# Side-chain changes in a minibinder against RuvC

The target is the bacterial Holliday junction nuclease RuvC.

Target sequence: MTITIGIDPGVSGAIAVVNAANEVLVWDMPTIEVRGKRRISARHLRDLLVDIGPAVMVVVEDVQGVQGSGATSAFSFGRGCGVIEGVLAGLDRPTTYVAPQRWTKDLGVGSDKGAHRLAAQRLWPLDDLFSRVKDDGRADAALLAHWWMRGLG

Starting binder sequence: MSLEDYPKEAFERVEELKEMVREALKELKKALAEAKDGGLKKEGQATYDEVAKEFDELLADKEMPPYRQQFLLQIWTRNARRAIVALRQ

Backbone model:
């Protein structure tokens, strides 16, 4: 069965798989702790993507960076994005990057994270996947895959 | 890689997903008891037996990484829920 993968980058992000029957699987971003700080785990992300198998597309949110914040925060986020990109390239996965403004506009949800979670709940009314404030990343990852599947990209 | 390298949140999510499988199996058992179509009952029972067996094996496996556990648990919940829908149509 064909699948599309959506990835919301960052240590609080997520990976979602949506199939042709519009069924969803979701994981919070695999992380490890290095000297007291969370980092995206390249190895655990790779292992998960291998278990998931090939997709027609991996859709990654293309975040433009951290405005005006300290260099440490921008560097840490960029490191995580590089890990995701490197793992996908190493696995030879077809990948596209999409700006938040594009997919949110195309789905009619705007920038409000509550609206993102509500849209995901309507598409996939599974218990406890998207209902809590901490589920923003899960909702965004699932909606990214949905956006691509609908031919909006 | 050692299971000690995984964040505790990954294991906490596993426990949440185990409960979803338990609830889906309980509901599938109920749907099987209520259903009248013998062919659908045979298929639903086969699904129940397979998910229950694989879930028991997961519970006994002390070495399975948590993200793989999360993968399987979500699949089993989905399979059980599909069977429930089929039995109740």
């Amino acid at each position: 069965m064909t699948i599309t993968i959506g990835i919301d980058p960052g240590v609080s992000g997520a990976i979602a798989v949506v199939n042709a029957a519009n069924e969803v699987l979701v994981w919070d971003m695999p992380t490890i702790e290095v000297r007291g700080k969370r980092r995206i785990s390249a190895r655990h992300l790779r292992d998960l993507l291998v278990d998931i198998g090939p997709a027609v597309m991996v859709v990654v949110e293309d975040v433009q960076g951290v405005q005006g914040s300290g260099a440490t925060s921008a560097f840490s986020f960029g490191r995580g994005c590089g890990v995701i990109e490197g793992v996908l390239a190493g696995l030879d996965r077809p990948t596209t990057y999409v700006a938040p403004q594009r997919w949110t506009k195309d789905l009619g949800v705007g920038s409000d994270k509550g609206a993102h979670r509500l849209a995901a709940q309507r598409l996939w009314p599974l218990d406890d996947l998207f209902s809590r404030v901490k589920d923003d990343g899960r909702a965004d990852a699932a909606l990214l895959a949905h956006w691509w599947m609908r031919g909006l990209g | 890689m050692s299971l000690e390298d995984y964040p505790k949140e990954a294991f906490e999510r596993v426990e949440e997903l185990k409960e979803m499988v338990r609830e889906a199996l309980k509901e599938l058992k109920k749907a099987l008891a209520e259903a009248k179509d013998g062919g659908l009952k045979k298929e639903g029972q086969a699904t129940y037996d397979e998910v229950a067996k694989e879930f028991d094996e997961l519970l006994a496996d002390k070495e399975m990484p948590p993200y793989r556990q999360q993968f399987l648990l979500q699949i089993w919940t989905r399979n059980a829920r599909r069977a429930i829908v089929a039995l109740r149509q």

All structures and outcomes here are computed rather than measured, and real binding may differ.

## Step 1: Q74L

Gln74, in the binder's third helix, lies against target Leu25 and hydrogen-bonds to the backbone of target Val26. Q74L replaces its amide with branched hydrocarbon.

Predicted affinity is lower, so the starting design remains the parent on which changes are made. The leucine cannot form the hydrogen bond and leans on target Trp27. Binder Tyr67 and Gln70 both lose their hold on that tryptophan, so the cost may come from disturbed neighbours as well as from position 74 itself.

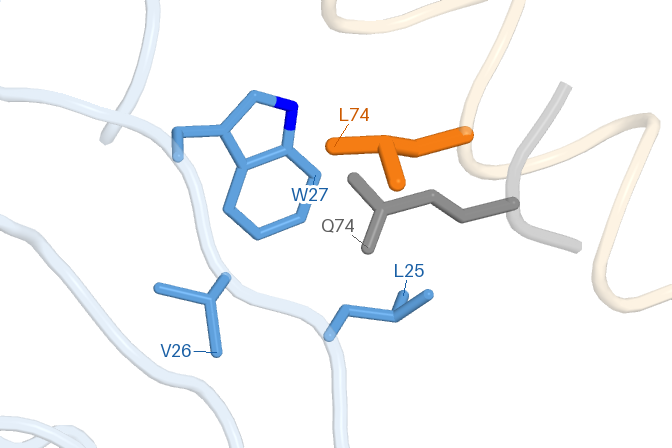
Q74L beside target Leu25, Val26 and Trp27, with the old side chain in gray, the new one in orange and target residues in blue. The close-ups each come from a single predicted structure, whose polar contacts are dashed; the text follows the consensus of the predictions, so the two can differ.

## Step 2: Y6F

Tyr6, in the binder's N-terminal loop, rests against target His44. Y6F removes only its hydroxyl.

Computed binding is essentially unchanged, and the parent keeps tyrosine. Phenylalanine meets His44 too, which suggests that the ring makes this contact and the hydroxyl adds little.

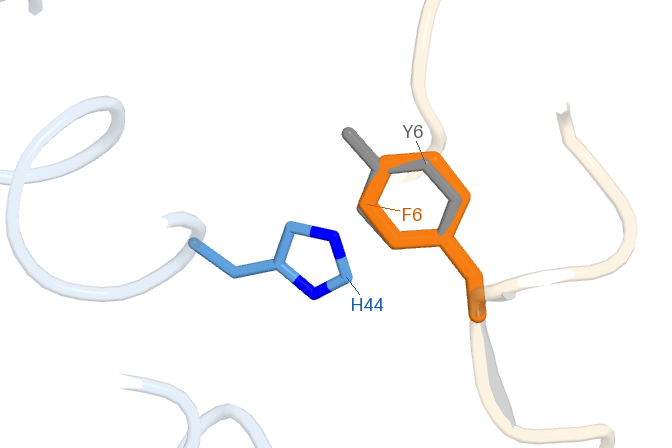
Y6F next to target His44.

## Step 3: Q74H

Q74H puts an imidazole ring where the binder's glutamine touches target Leu25 and the Val26 backbone.

Computed binding goes down sharply. Histidine keeps both contacts and also reaches target Trp27, but binder Tyr67 loses its packing and backbone hydrogen bond there, and binder Phe71 leaves Leu25. The bond to Val26 is evidently not enough, and the ring probably crowds its neighbours.

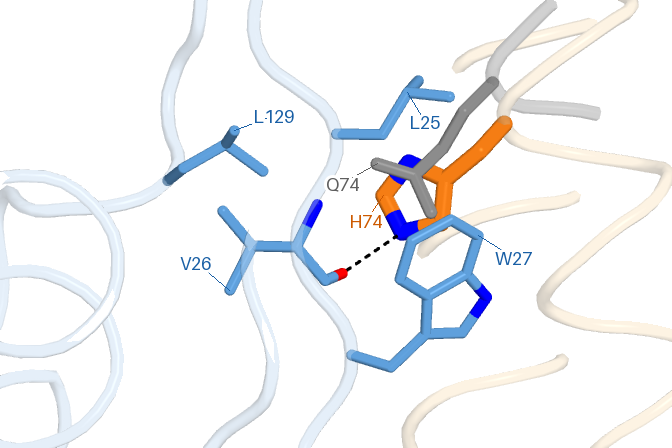
Q74H with target Leu25, Val26, Trp27 and Leu129.

## Step 4: Q74E

Q74E keeps the shape of the glutamine that meets target Leu25 and Val26, but turns its amide into a carboxylate.

Predicted affinity stays about level, and the change is not adopted. Glutamate still touches Leu25 but has no side-chain hydrogen to donate. Binder Gln70 now bonds to the Val26 backbone, and binder Arg78 to that of target Val24. These bonds may compensate, and it probably helps that binder Tyr67 stays on target Trp27.

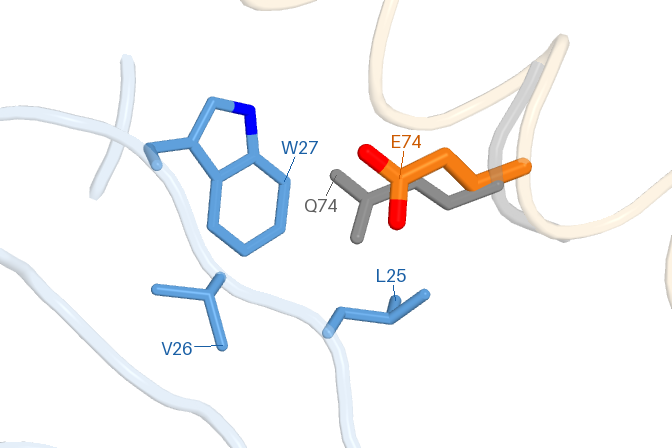
Q74E alongside target Leu25, Val26 and Trp27.

## Step 5: Y6I

Y6I exchanges the binder ring that lies on target His44 for a shorter, β-branched side chain.

The result is lower predicted affinity. Ile6 still reaches His44, and binder Asp5 and Pro7 pick up target Glu33 and Ile32, respectively. In helix 3, however, binder Tyr67 and Gln70 lose target Trp27. The loop seems to settle differently without a ring, at the helix's expense.

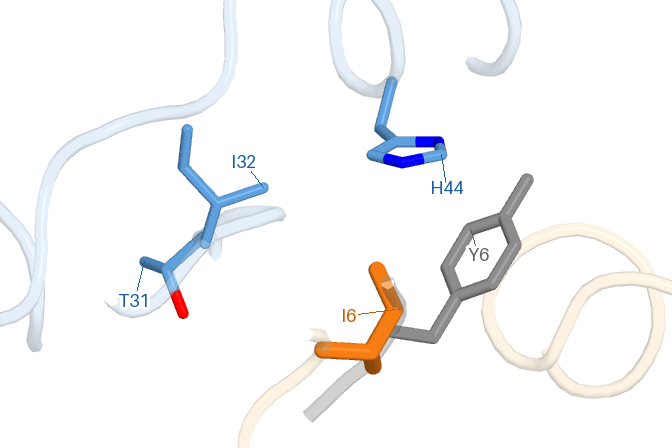
Y6I near target Thr31, Ile32 and His44.

## Step 6: Y67E

Binder Tyr67, in helix 3, nestles among target Trp27, Pro30 and His44, while its backbone hydrogen-bonds to Trp27. Y67E substitutes a smaller, acidic side chain.

Computed binding goes down. Glutamate keeps both interactions with Trp27 and touches target Leu48, but gives up Pro30 and His44. A carboxylate is probably a poor replacement for a broad ring on this largely nonpolar patch, and new contacts elsewhere do not make up the difference.

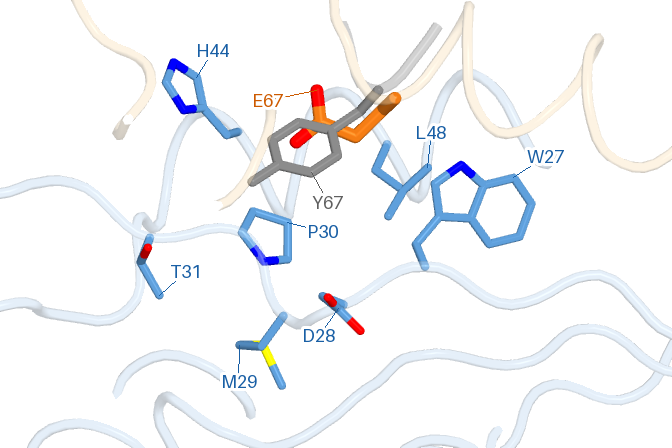
Y67E among target Trp27, Pro30, His44 and Leu48.

## Step 7: R82M

Farther along helix 3, binder Arg82 forms a salt bridge with target Glu23. R82M keeps a long side chain but removes the charge.

There is no appreciable shift in predicted affinity, so arginine stays. Methionine only grazes target Leu126, and binder Arg78 moves its salt bridge from Glu23 to target Asp127. Either the Glu23 pairings are worth little, as is common for exposed charges, or the new one offsets their loss.

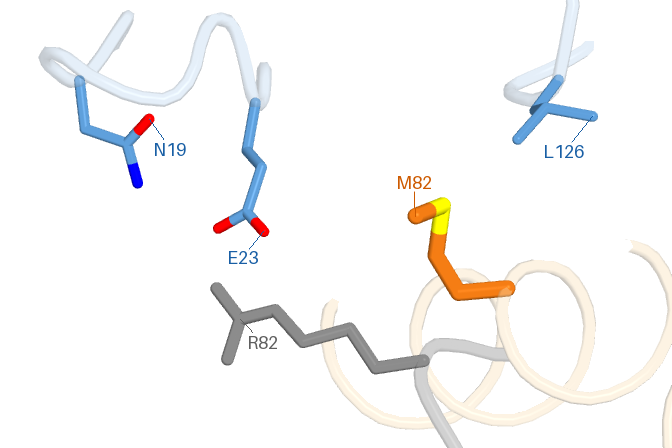
R82M with target Asn19, Glu23 and Leu126.

## Step 8: Y67D

Y67D places the shorter acid, aspartate, where the binder's tyrosine spans target Trp27, Pro30 and His44.

Predicted affinity is lower than the parent's. Like glutamate, aspartate holds Trp27 and finds target Leu48 while losing Pro30 and His44. Both acids preserve the backbone hydrogen bond, which points to the missing ring, the added charge or both as the cause.

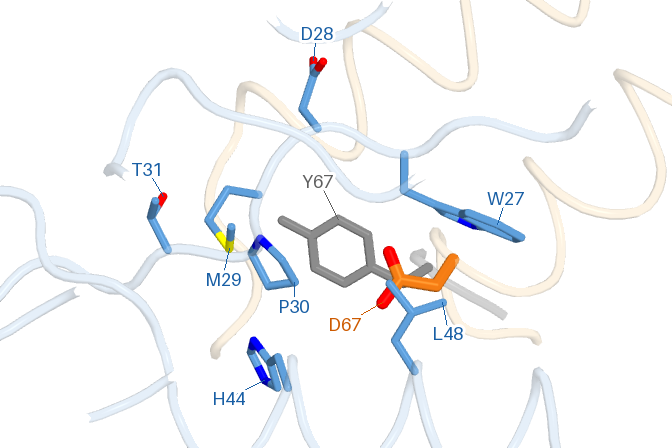
Y67D surrounded by target Trp27, Pro30, His44 and Leu48.

## Step 9: Q74K

Q74K brings a longer, positively charged side chain to the binder site that contacts target Leu25 and the Val26 backbone.

This gives much lower predicted affinity. Lysine retains the hydrogen bond but lies along target Val26 and Trp27 instead of Leu25. As with histidine, binder Tyr67 comes off Trp27 and binder Phe71 off Leu25. Reaching toward the tryptophan from position 74 appears to displace more useful contacts.

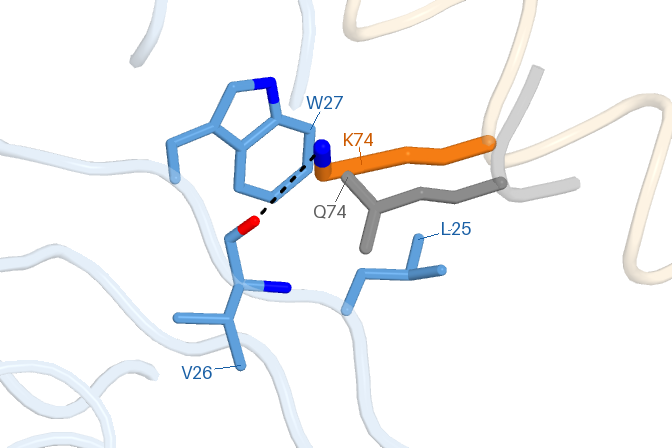
Q74K beside target Leu25, Val26 and Trp27.

## Step 10: Q74R

With Q74R, a guanidinium group on a long stalk replaces the binder amide next to target Leu25 and Val26.

Computed binding falls steeply. Arginine keeps the glutamine's contacts and adds target Trp27, which binder Tyr67 and Gln70 both lose. Every replacement at position 74 that touches Trp27 dislodges Tyr67 from it and fares worse, whereas glutamate does neither. Positive charge may add to the penalty, but crowding better accounts for leucine and the usually neutral histidine.

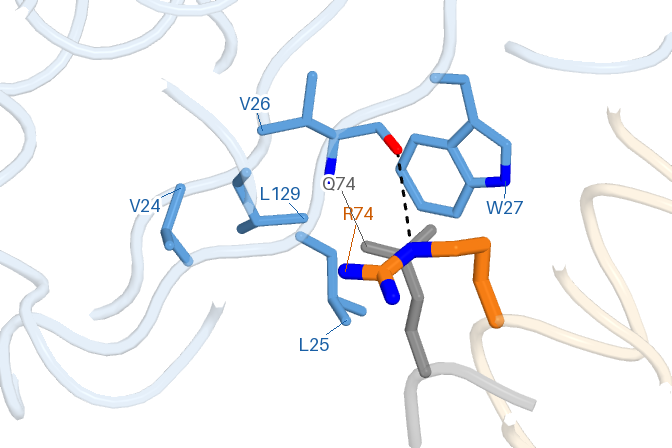
Q74R with target Val24, Leu25, Val26, Trp27 and Leu129.

## Step 11: M1L

Met1, at the tip of the binder's N-terminal loop, lies against target Arg43. M1L makes it branched and less flexible while keeping it hydrophobic.

Computed binding goes up, and this design becomes the parent. Leu1 touches target His44 as well as Arg43, and the backbone of binder Asp5 gains a hydrogen bond to His44, so the loop may be better seated. Farther off, binder Arg78 engages target Asp127 and the Val24 backbone, while binder Phe71 loses target Asp51. The benefit therefore need not be purely local.

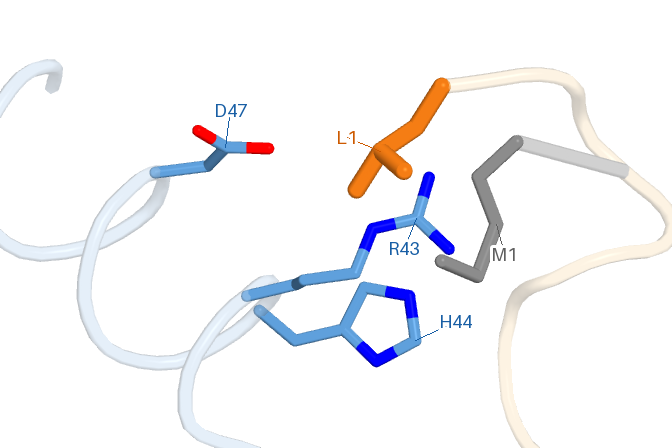
M1L near target Arg43, His44 and Asp47.

## Step 12: Y6N

In the parent carrying Leu1, binder Tyr6 still rests on target His44. Y6N replaces the ring with a small polar amide.

Predicted affinity is far lower. Asn6 leaves His44 for target Ile32, and the bond from binder Asp5 to His44 disappears. Phenylalanine is tolerated here, isoleucine is costly and asparagine more so, which suggests that an aromatic surface positions the loop against the histidine.

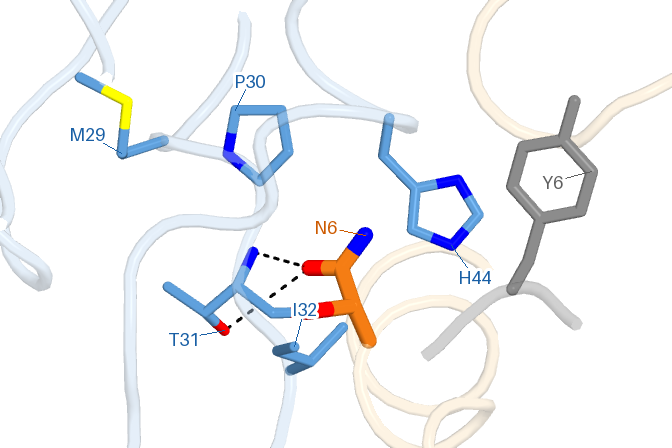
Y6N, with the parent binder laid onto the new pose, near target Pro30, Thr31, Ile32 and His44.

## Step 13: R81L

Binder Arg81, in helix 3, lies against target Leu126 and hydrogen-bonds to its backbone. R81L offers hydrocarbon alone.

Computed binding drops. Leucine keeps the nonpolar contact but loses the hydrogen bond. Binder Arg78 also lets go of target Val24 and Asp127, and binder Asp5 loses a salt bridge with target Arg43. The polar tip of Arg81 probably helps hold this end of the helix against the target loop.

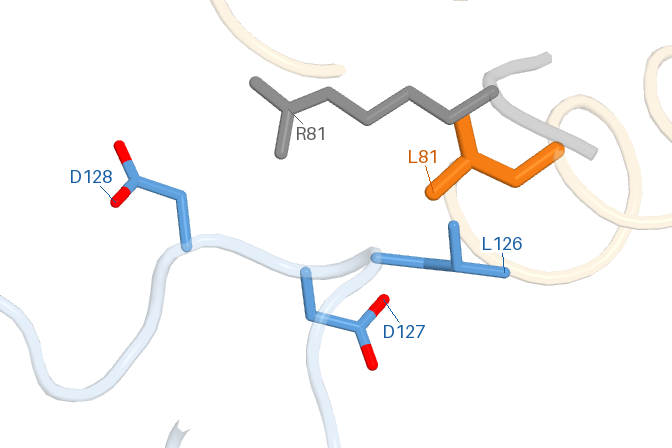
R81L facing target Leu126, Asp127 and Asp128.

## Step 14: L59E

Leu59 sits in the binder's second helix and makes no lasting contact with RuvC. L59E introduces a negative charge there.

Predicted affinity hardly moves, and the parent retains leucine. Glutamate does not engage the target either, which likely explains the indifference.

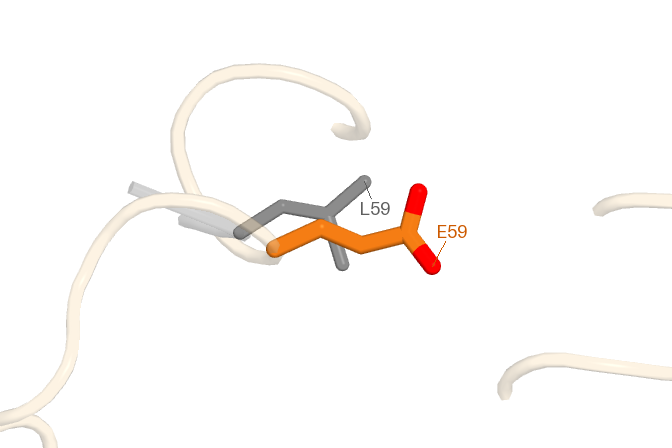
L59E, with no target residue near enough to draw.

## Step 15: F71R

Binder Phe71, in helix 3, covers target Leu25 and Trp27. F71R trades its ring for a long side chain with a positive tip.

Predicted affinity is higher, and the change joins M1L in the parent. Arginine preserves both nonpolar contacts, forms a salt bridge with target Asp51 and hydrogen-bonds to that residue's backbone. It seems well matched to a hydrophobic patch with an acid at its rim. Binder Pro7 also settles against target His44, and binder Tyr67 against target Leu48, which may contribute.

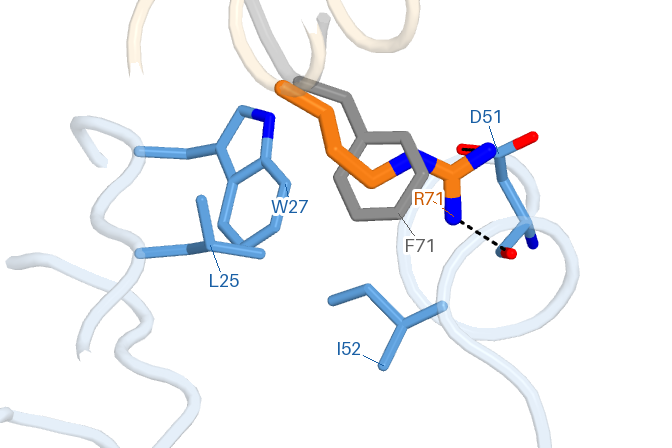
F71R among target Leu25, Trp27, Asp51 and Ile52.

## Step 16: S2A

Ser2, in the binder's N-terminal loop, has no persistent partner on the target. S2A removes its hydroxyl.

Computed binding is about the same, and serine is kept. Alanine finds no partner either, so the hydroxyl appears unimportant to the interface.

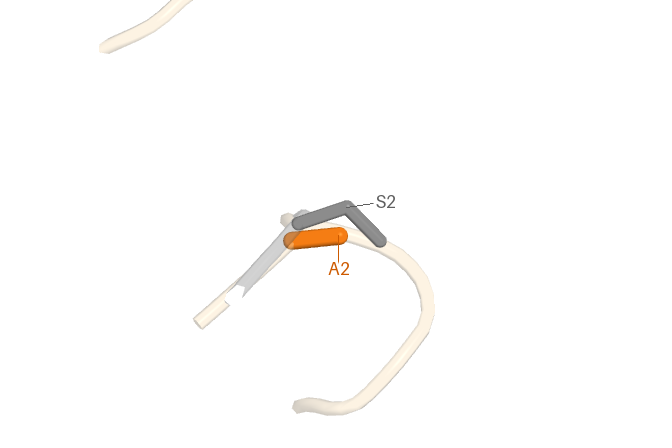
S2A, with no target residue within drawing range.

## The design with M1L and F71R

The best design carries M1L and F71R. Its predicted affinity is much higher than that of the starting binder, and its interface is modelled with confidence.

Final binder sequence: LSLEDYPKEAFERVEELKEMVREALKELKKALAEAKDGGLKKEGQATYDEVAKEFDELLADKEMPPYRQQRLLQIWTRNARRAIVALRQ

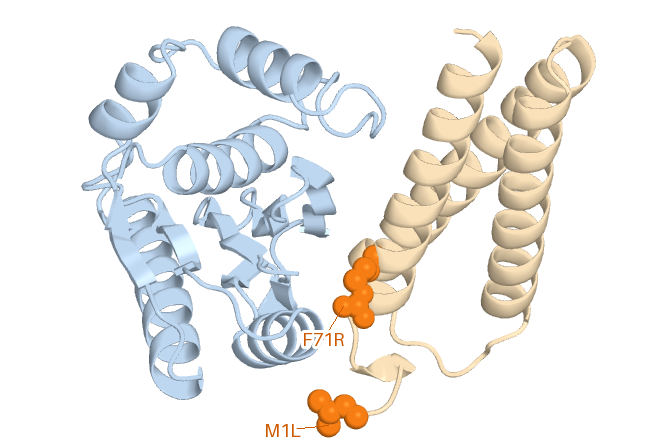
The final complex, with RuvC in pale blue, the binder in pale orange and the changed side chains, Leu1 and Arg71, as orange spheres.

## What RuvC wants from a binder

The predictions favor a helix laid along the target strand from Glu23 to Trp27. At binder position 67 they prefer tyrosine, contacting target Trp27 and Pro30, to either acid. At position 71 they prefer arginine to phenylalanine, apparently because it covers target Leu25 and Trp27 while also pairing with Asp51. Binder position 74 does best with the size and shape of glutamine or glutamate. Leucine, and especially histidine, lysine and arginine, are best avoided there, probably because they intrude on Trp27.

Toward the end of that helix, the predictions favor binder Arg81 over leucine, with its hydrogen bond to the target Leu126 backbone and with binder Arg78 nearby reaching target Glu23, Val24 and Asp127. The charge on binder Arg82 seems dispensable.

The binder's N-terminal loop supplies a second foothold at target Arg43 and His44. Here the predictions favor leucine over methionine at position 1, and an aromatic ring over isoleucine or asparagine at position 6. Binder positions 2 and 59 tolerate the changes tried. Throughout, a new contact is best judged together with what it displaces, since every change that pulls binder Tyr67 off target Trp27 lowers predicted affinity.